# Editing a minibinder against SdhE

The target was the FAD assembly factor SdhE from Pseudomonadota.

Target sequence: MDERRSERARLRWRCRRGTRELDTLLVSFFDRHFLSLPDAEKRLFRQLLELPDPDLHDYLFGWHETTDPAMARLLERIRAL

Starting minibinder: PSPRIRRALRIARRLLEQIRREVATEAQRRELRRAQKNYGLYQRFAESGIFDEETLLNLLAQRERRLRRFLARVRRAAAQ

The two are predicted to dock like this:
């Protein structure tokens, strides 16, 4: 129980990238939706957070497209909050 | 959206139209289609109010810079 709460807190901290636009999408999405995501989408969200900020920005704000349909759906959910 | 946001969106739309008139290769047309899709995303951000005005204006300024770089690349290719 404490381990899962600690992991969730660490993951939420990783959503804070230090720019207003990224923080708005990522922290809000995490707080609203992460716990209710299927495990596969939770794993995709963790993968997304491992990207460097320029890449994460470009995926979220539409400058890069992913070829993975599941990641594309997740990105749309994040954009839609 | 505010008058400043509406103006920034109009600038982006006009840049896209200029690029559309000047693209010559299939690779450039693919890049244009992605940029047009991207414009739709920013319209949704403006309509939804998810970002405050300062944040959205900064995002639109970044987008404008990328569109101007794209147009410059298209023009350089045409001048070879």

Every structure and effect described here came from a prediction model, and no binding was measured.

## The contacts around target Trp63

The first candidate carried N38D. Asn38, in the binder's second helix, hydrogen-bonded to the backbone of target Phe61 and Gly62 and rested against Trp63. Predicted affinity fell sharply, and the edit was dropped. Asp38 still touched Trp63, but the hydrogen bonds were gone. Asparagine's amide can donate hydrogen bonds to backbone carbonyls and aspartate's carboxylate cannot, which probably accounted for much of the loss.

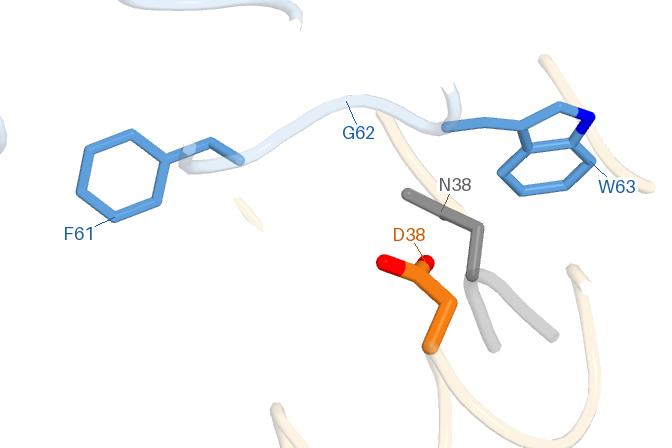
N38D beside target Phe61, Gly62 and Trp63, with the old side chain gray, the new one orange and target residues blue. Throughout, dashed lines are the polar contacts of just the one model drawn; some don't hold up in repeat predictions, and the text doesn't count them.

R63Y replaced an arginine in the binder's third helix that lay against target Trp63. Predicted affinity held about level, so the parent sequence stayed as it was. Tyr63 met the same tryptophan, suggesting that either a long side chain or an aromatic ring could cover it.

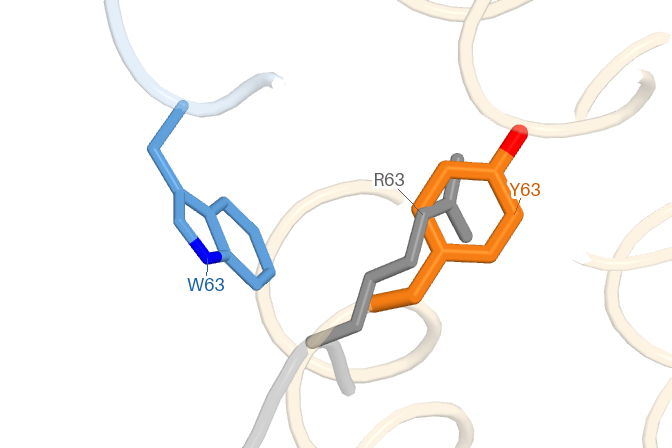
R63Y next to target Trp63.

## The first helix

L9F altered a binder leucine that had no lasting contact with the target. Predicted affinity rose, and this candidate became the parent sequence. Phe9 made no lasting contact either, so the interface did not explain the gain. The larger ring may have improved packing within the binder.

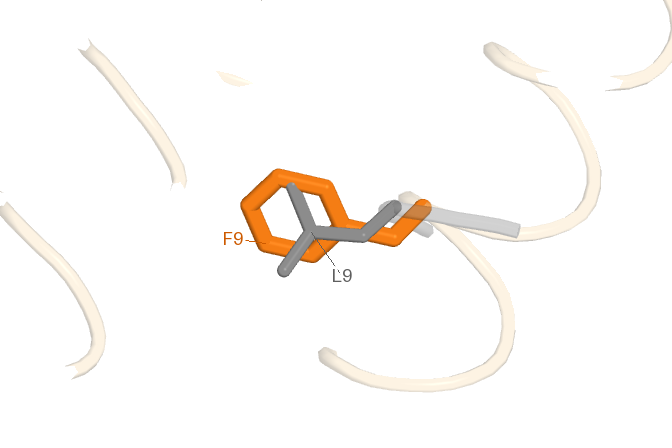
L9F, with no target residue near enough to be drawn.

## The loop between the second and third helices

The next edit, F51M, fell in a binder loop, where Phe51 nestled against target Glu21, Thr24, Leu25 and Phe61. A large fall in predicted affinity followed. Met51 reached Glu21 and Phe61 but no longer Thr24 or Leu25. Methionine is hydrophobic, yet its slender, flexible chain apparently could not fill the space as a flat ring did.

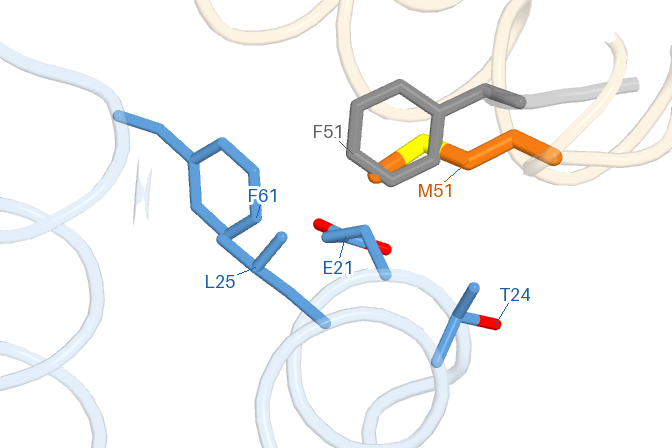
F51M among target Glu21, Thr24, Leu25 and Phe61.

D52Q changed the adjacent binder residue. Asp52 had formed a salt bridge with target Arg20 in the starting design, though it only grazed that arginine in the parent sequence. Predicted affinity fell steeply. Gln52 also grazed Arg20, while binder Phe51 lost touch with target Phe61, as did the hydrogen bond from binder Asn38. Aspartate may have offered useful negative charge or helped shape the loop, since its short side chain often caps the start of a helix.

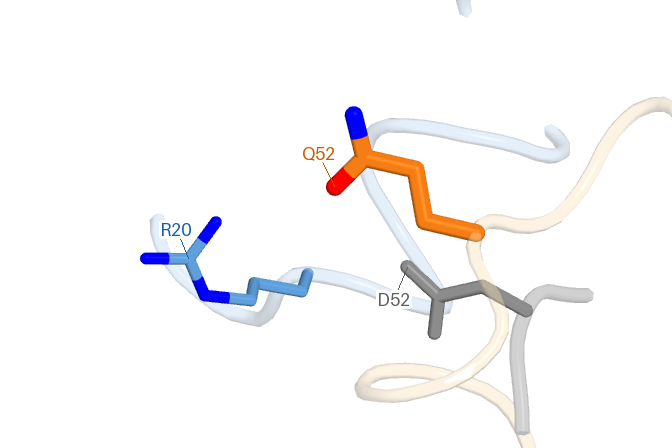
D52Q near target Arg20.

## The surface facing target Phe61

In the binder's second helix, F45S replaced a ring that leaned on target Phe61. Predicted affinity fell far below that of the parent sequence, and the model could not place the binder reliably. Small, polar serine presumably left too little hydrophobic surface to hold the target's ring.

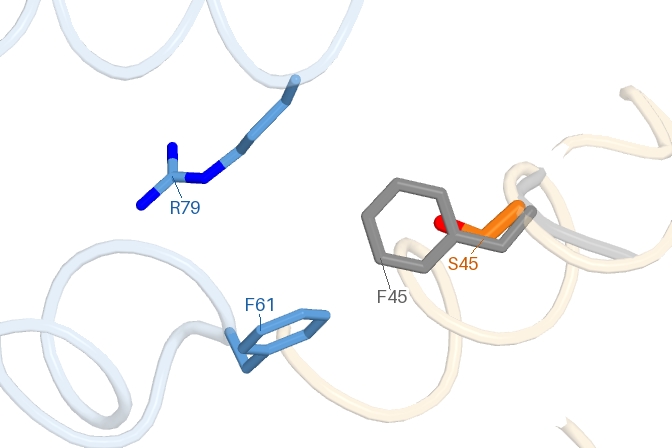
F45S laid onto the earlier design's pose, with target Phe61 and Arg79.

F45Y added a hydroxyl to that same ring against target Phe61. This lowered predicted affinity too, although by less. Tyr45 kept the contact and gained a hydrogen bond to the backbone of target Arg79. Binder Asn38, however, gave up Phe61 and Trp63 and bonded to Arg79 instead. Accommodating the hydroxyl seemed to shift the interface, costing more than the new bonds returned.

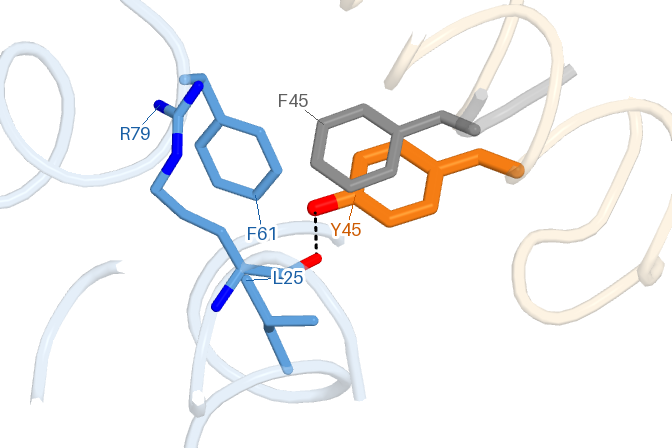
F45Y with target Leu25, Phe61 and Arg79.

## The third helix

E54A removed a binder glutamate that had paired with target Arg20 in the starting design but had no persistent partner in the parent sequence. Predicted affinity fell. Ala54 made no stable contact, and binder Arg63 slipped off target Trp63. The contacts gave no clear explanation, though an acid near Arg20 may attract it even without a fixed salt bridge.

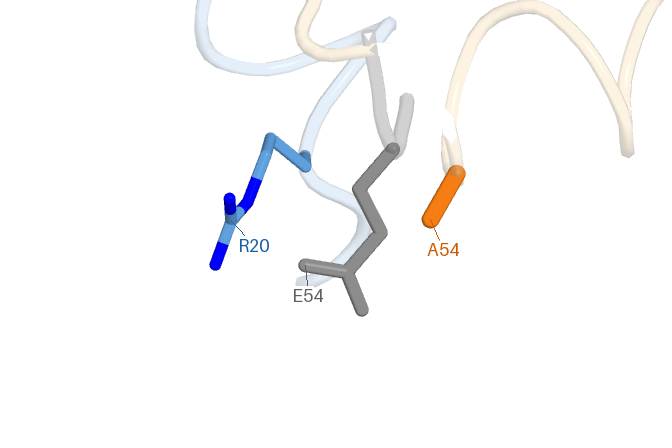
E54A near target Arg20.

Further along the helix, L59A shortened a binder leucine that touched target Glu21 and Phe61. The result was a fall in predicted affinity. Ala59 retained only Glu21, and binder Thr55 lost its own contact with that residue. A new hydrogen bond from binder Tyr42 to Glu21 did not make up the difference. Leucine's reach was probably needed to help enclose Phe61.

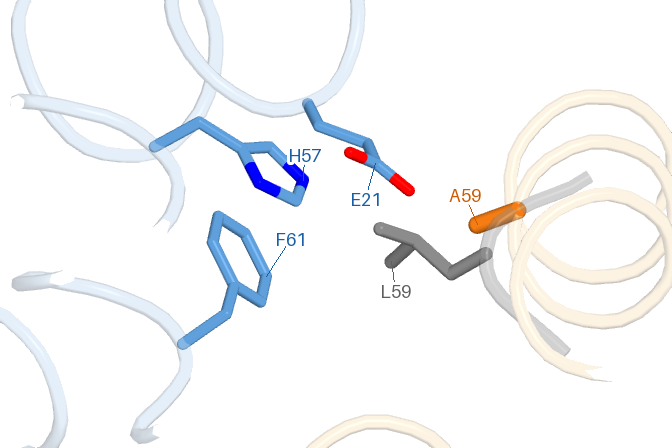
L59A with target Glu21, His57 and Phe61.

## The hydrophobic patch and the neighboring target loop

F51L returned to the binder ring seated among target Glu21, Thr24, Leu25 and Phe61. Predicted affinity fell heavily, and no trustworthy arrangement of the complex emerged. As with methionine, hydrophobicity alone appeared insufficient, perhaps because branched leucine lacked the ring's length and flat face.

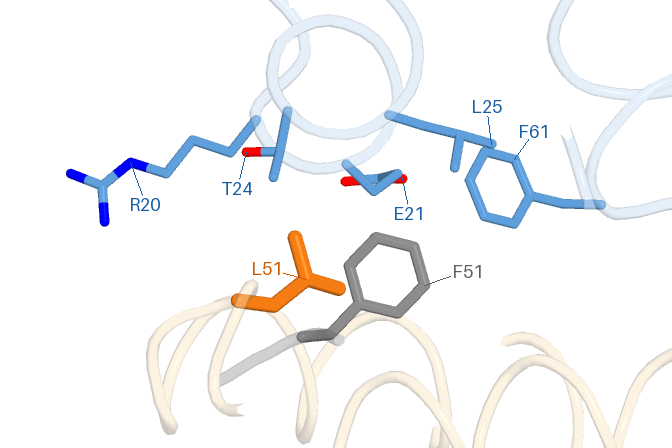
F51L with target Arg20, Glu21, Thr24, Leu25 and Phe61.

N38Y put a ring in place of the binder amide that, in the parent sequence, bonded to the backbone of target Phe61 and touched Trp63. This candidate's predicted affinity fell. Tyr38 lay against target Gly62 and made neither of the former contacts. Aspartate and tyrosine had both lost the backbone bond, which suggested that the site needed a donor with asparagine's short reach.

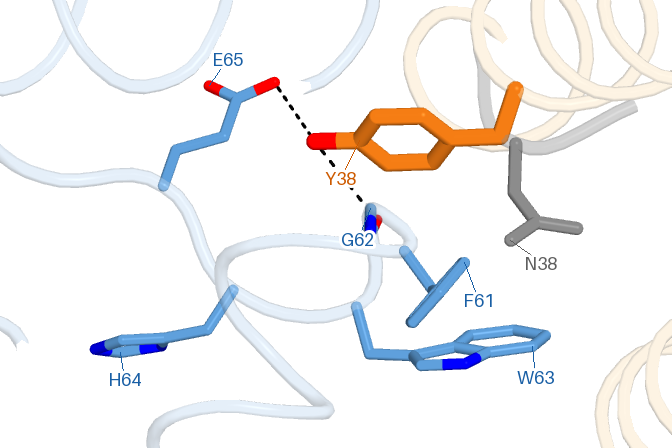
N38Y beside the target stretch from Phe61 to Glu65.

With F51Y, the binder ring contacting target Glu21, Thr24, Leu25 and Phe61 acquired a hydroxyl. The fall in predicted affinity was large. Tyr51 hydrogen-bonded to the backbone of Glu21 and still touched Glu21 and Thr24, but it lost Leu25 and Phe61. The polar tip probably drew the ring away from its most hydrophobic partners.

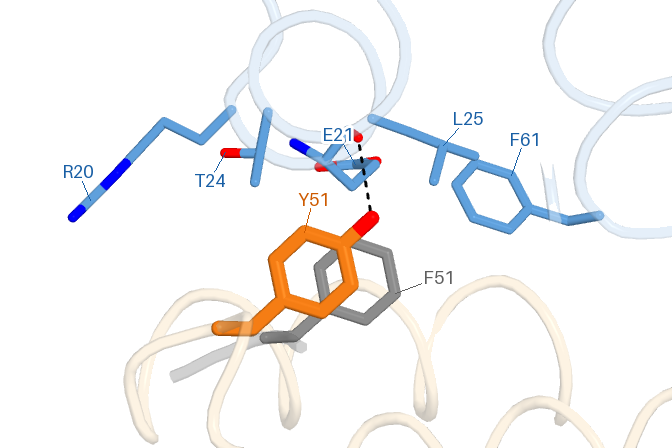
F51Y with target Arg20, Glu21, Thr24, Leu25 and Phe61.

F51V set a small, branched side chain at the same binder position, in place of the ring that spanned those target residues. Predicted affinity again fell sharply, and the binder's placement was uncertain. Valine was probably too short to bridge the patch. Taken together, the edits here pointed to a need for a side chain that was large, flat and nonpolar.

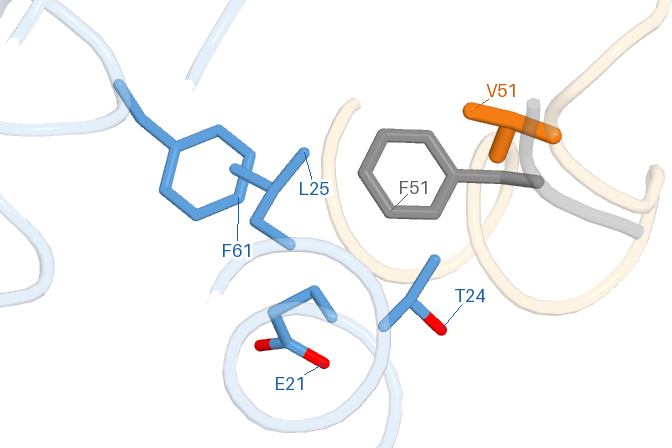
F51V laid onto the earlier design's pose, with target Glu21, Thr24, Leu25 and Phe61.

## The edge near target Trp63 and Glu65

A35E introduced an acid into the binder's second helix, where Ala35 just brushed target Trp63. Predicted affinity fell by a wide margin. Glu35 found no stable partner, binder Asn38 lost its hold on target Phe61 and Trp63, and the salt bridge from binder Arg66 to target Asp58 disappeared. Added bulk, or repulsion from target Glu65, may have displaced this edge of the binder.

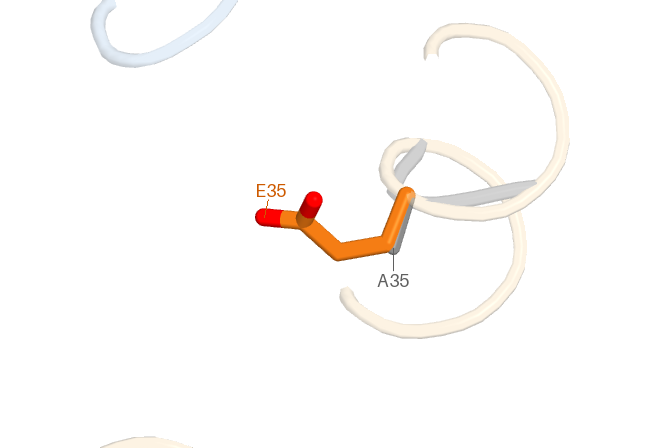
A35E with the old binder laid onto the new pose and no target residue close enough to be drawn.

K37N exchanged a binder lysine that made only glancing contact with target Glu65. Predicted affinity rose, and the edit joined L9F in the parent sequence. Asn37 touched Glu65 just as lightly, leaving the gain unexplained by its contacts. The lysine's positive charge was evidently dispensable in the model.

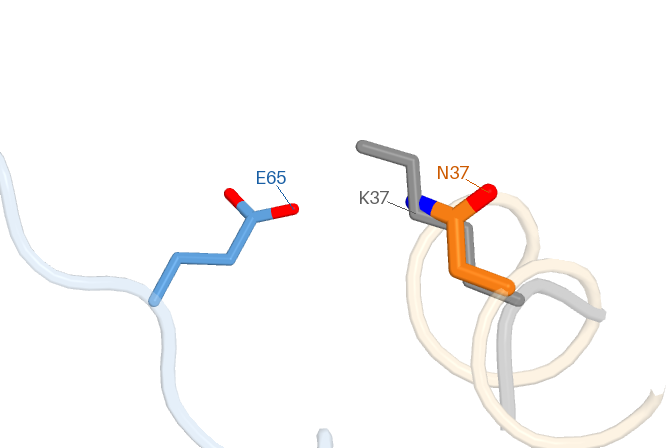
K37N near target Glu65.

R34Q replaced a binder arginine that lay against target Glu65. Predicted affinity fell, so Arg34 was kept. Gln34 preserved the contact, which suggested that arginine's charge or extra length had contributed, even without a salt bridge.

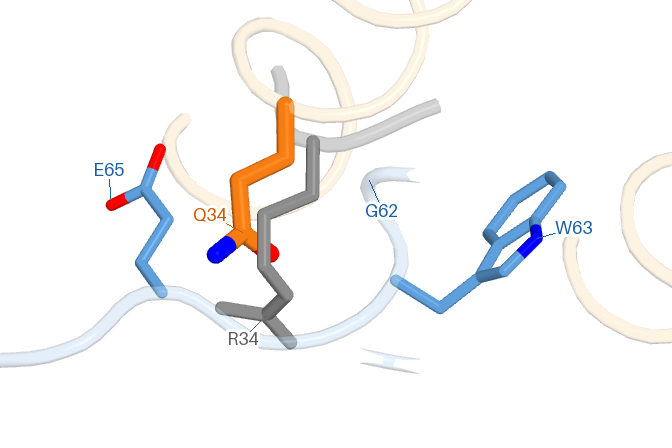
R34Q with target Gly62, Trp63 and Glu65.

## The resulting design

The best design was L9F+K37N. Its predicted affinity was far above that of the starting minibinder, and its interface was modelled with confidence.

Final sequence: PSPRIRRAFRIARRLLEQIRREVATEAQRRELRRAQNNYGLYQRFAESGIFDEETLLNLLAQRERRLRRFLARVRRAAAQ

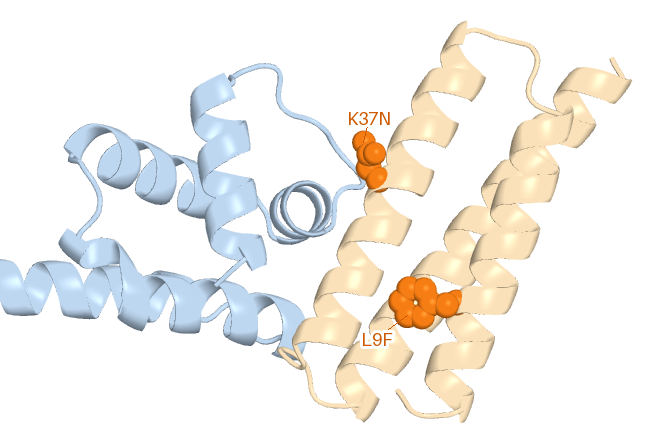
The final complex, with the target pale blue, the binder pale orange and the side chains changed by L9F+K37N as orange spheres.

## What SdhE asked of a binder

The predictions favored a hydrophobic cluster around target Phe61. Binder position 51 needed phenylalanine, which also covered target Glu21, Thr24 and Leu25. Position 45 likewise did best with phenylalanine, and position 59 preferred leucine to alanine. Binder Leu41 and Tyr42 completed the cluster but were not varied.

Around this core, the model favored binder Asn38 for its hydrogen bond to the target backbone, a small residue at 35, acids at 52 and 54 near target Arg20, and arginine at 34 beside target Glu65. Position 63 accepted arginine or tyrosine. Salt bridges from binder Arg44 and Arg66 to target Glu76 and Asp58 flanked the site, although neither arginine was edited. Phe9 and Asn37 improved predicted affinity with little or no direct contact.

The predictions argued against shrinking the core side chains, adding hydroxyls to the rings at 45 and 51, or placing acids at 35 and 38. A new hydrogen bond did not compensate when the established contacts with target Phe61 were disturbed.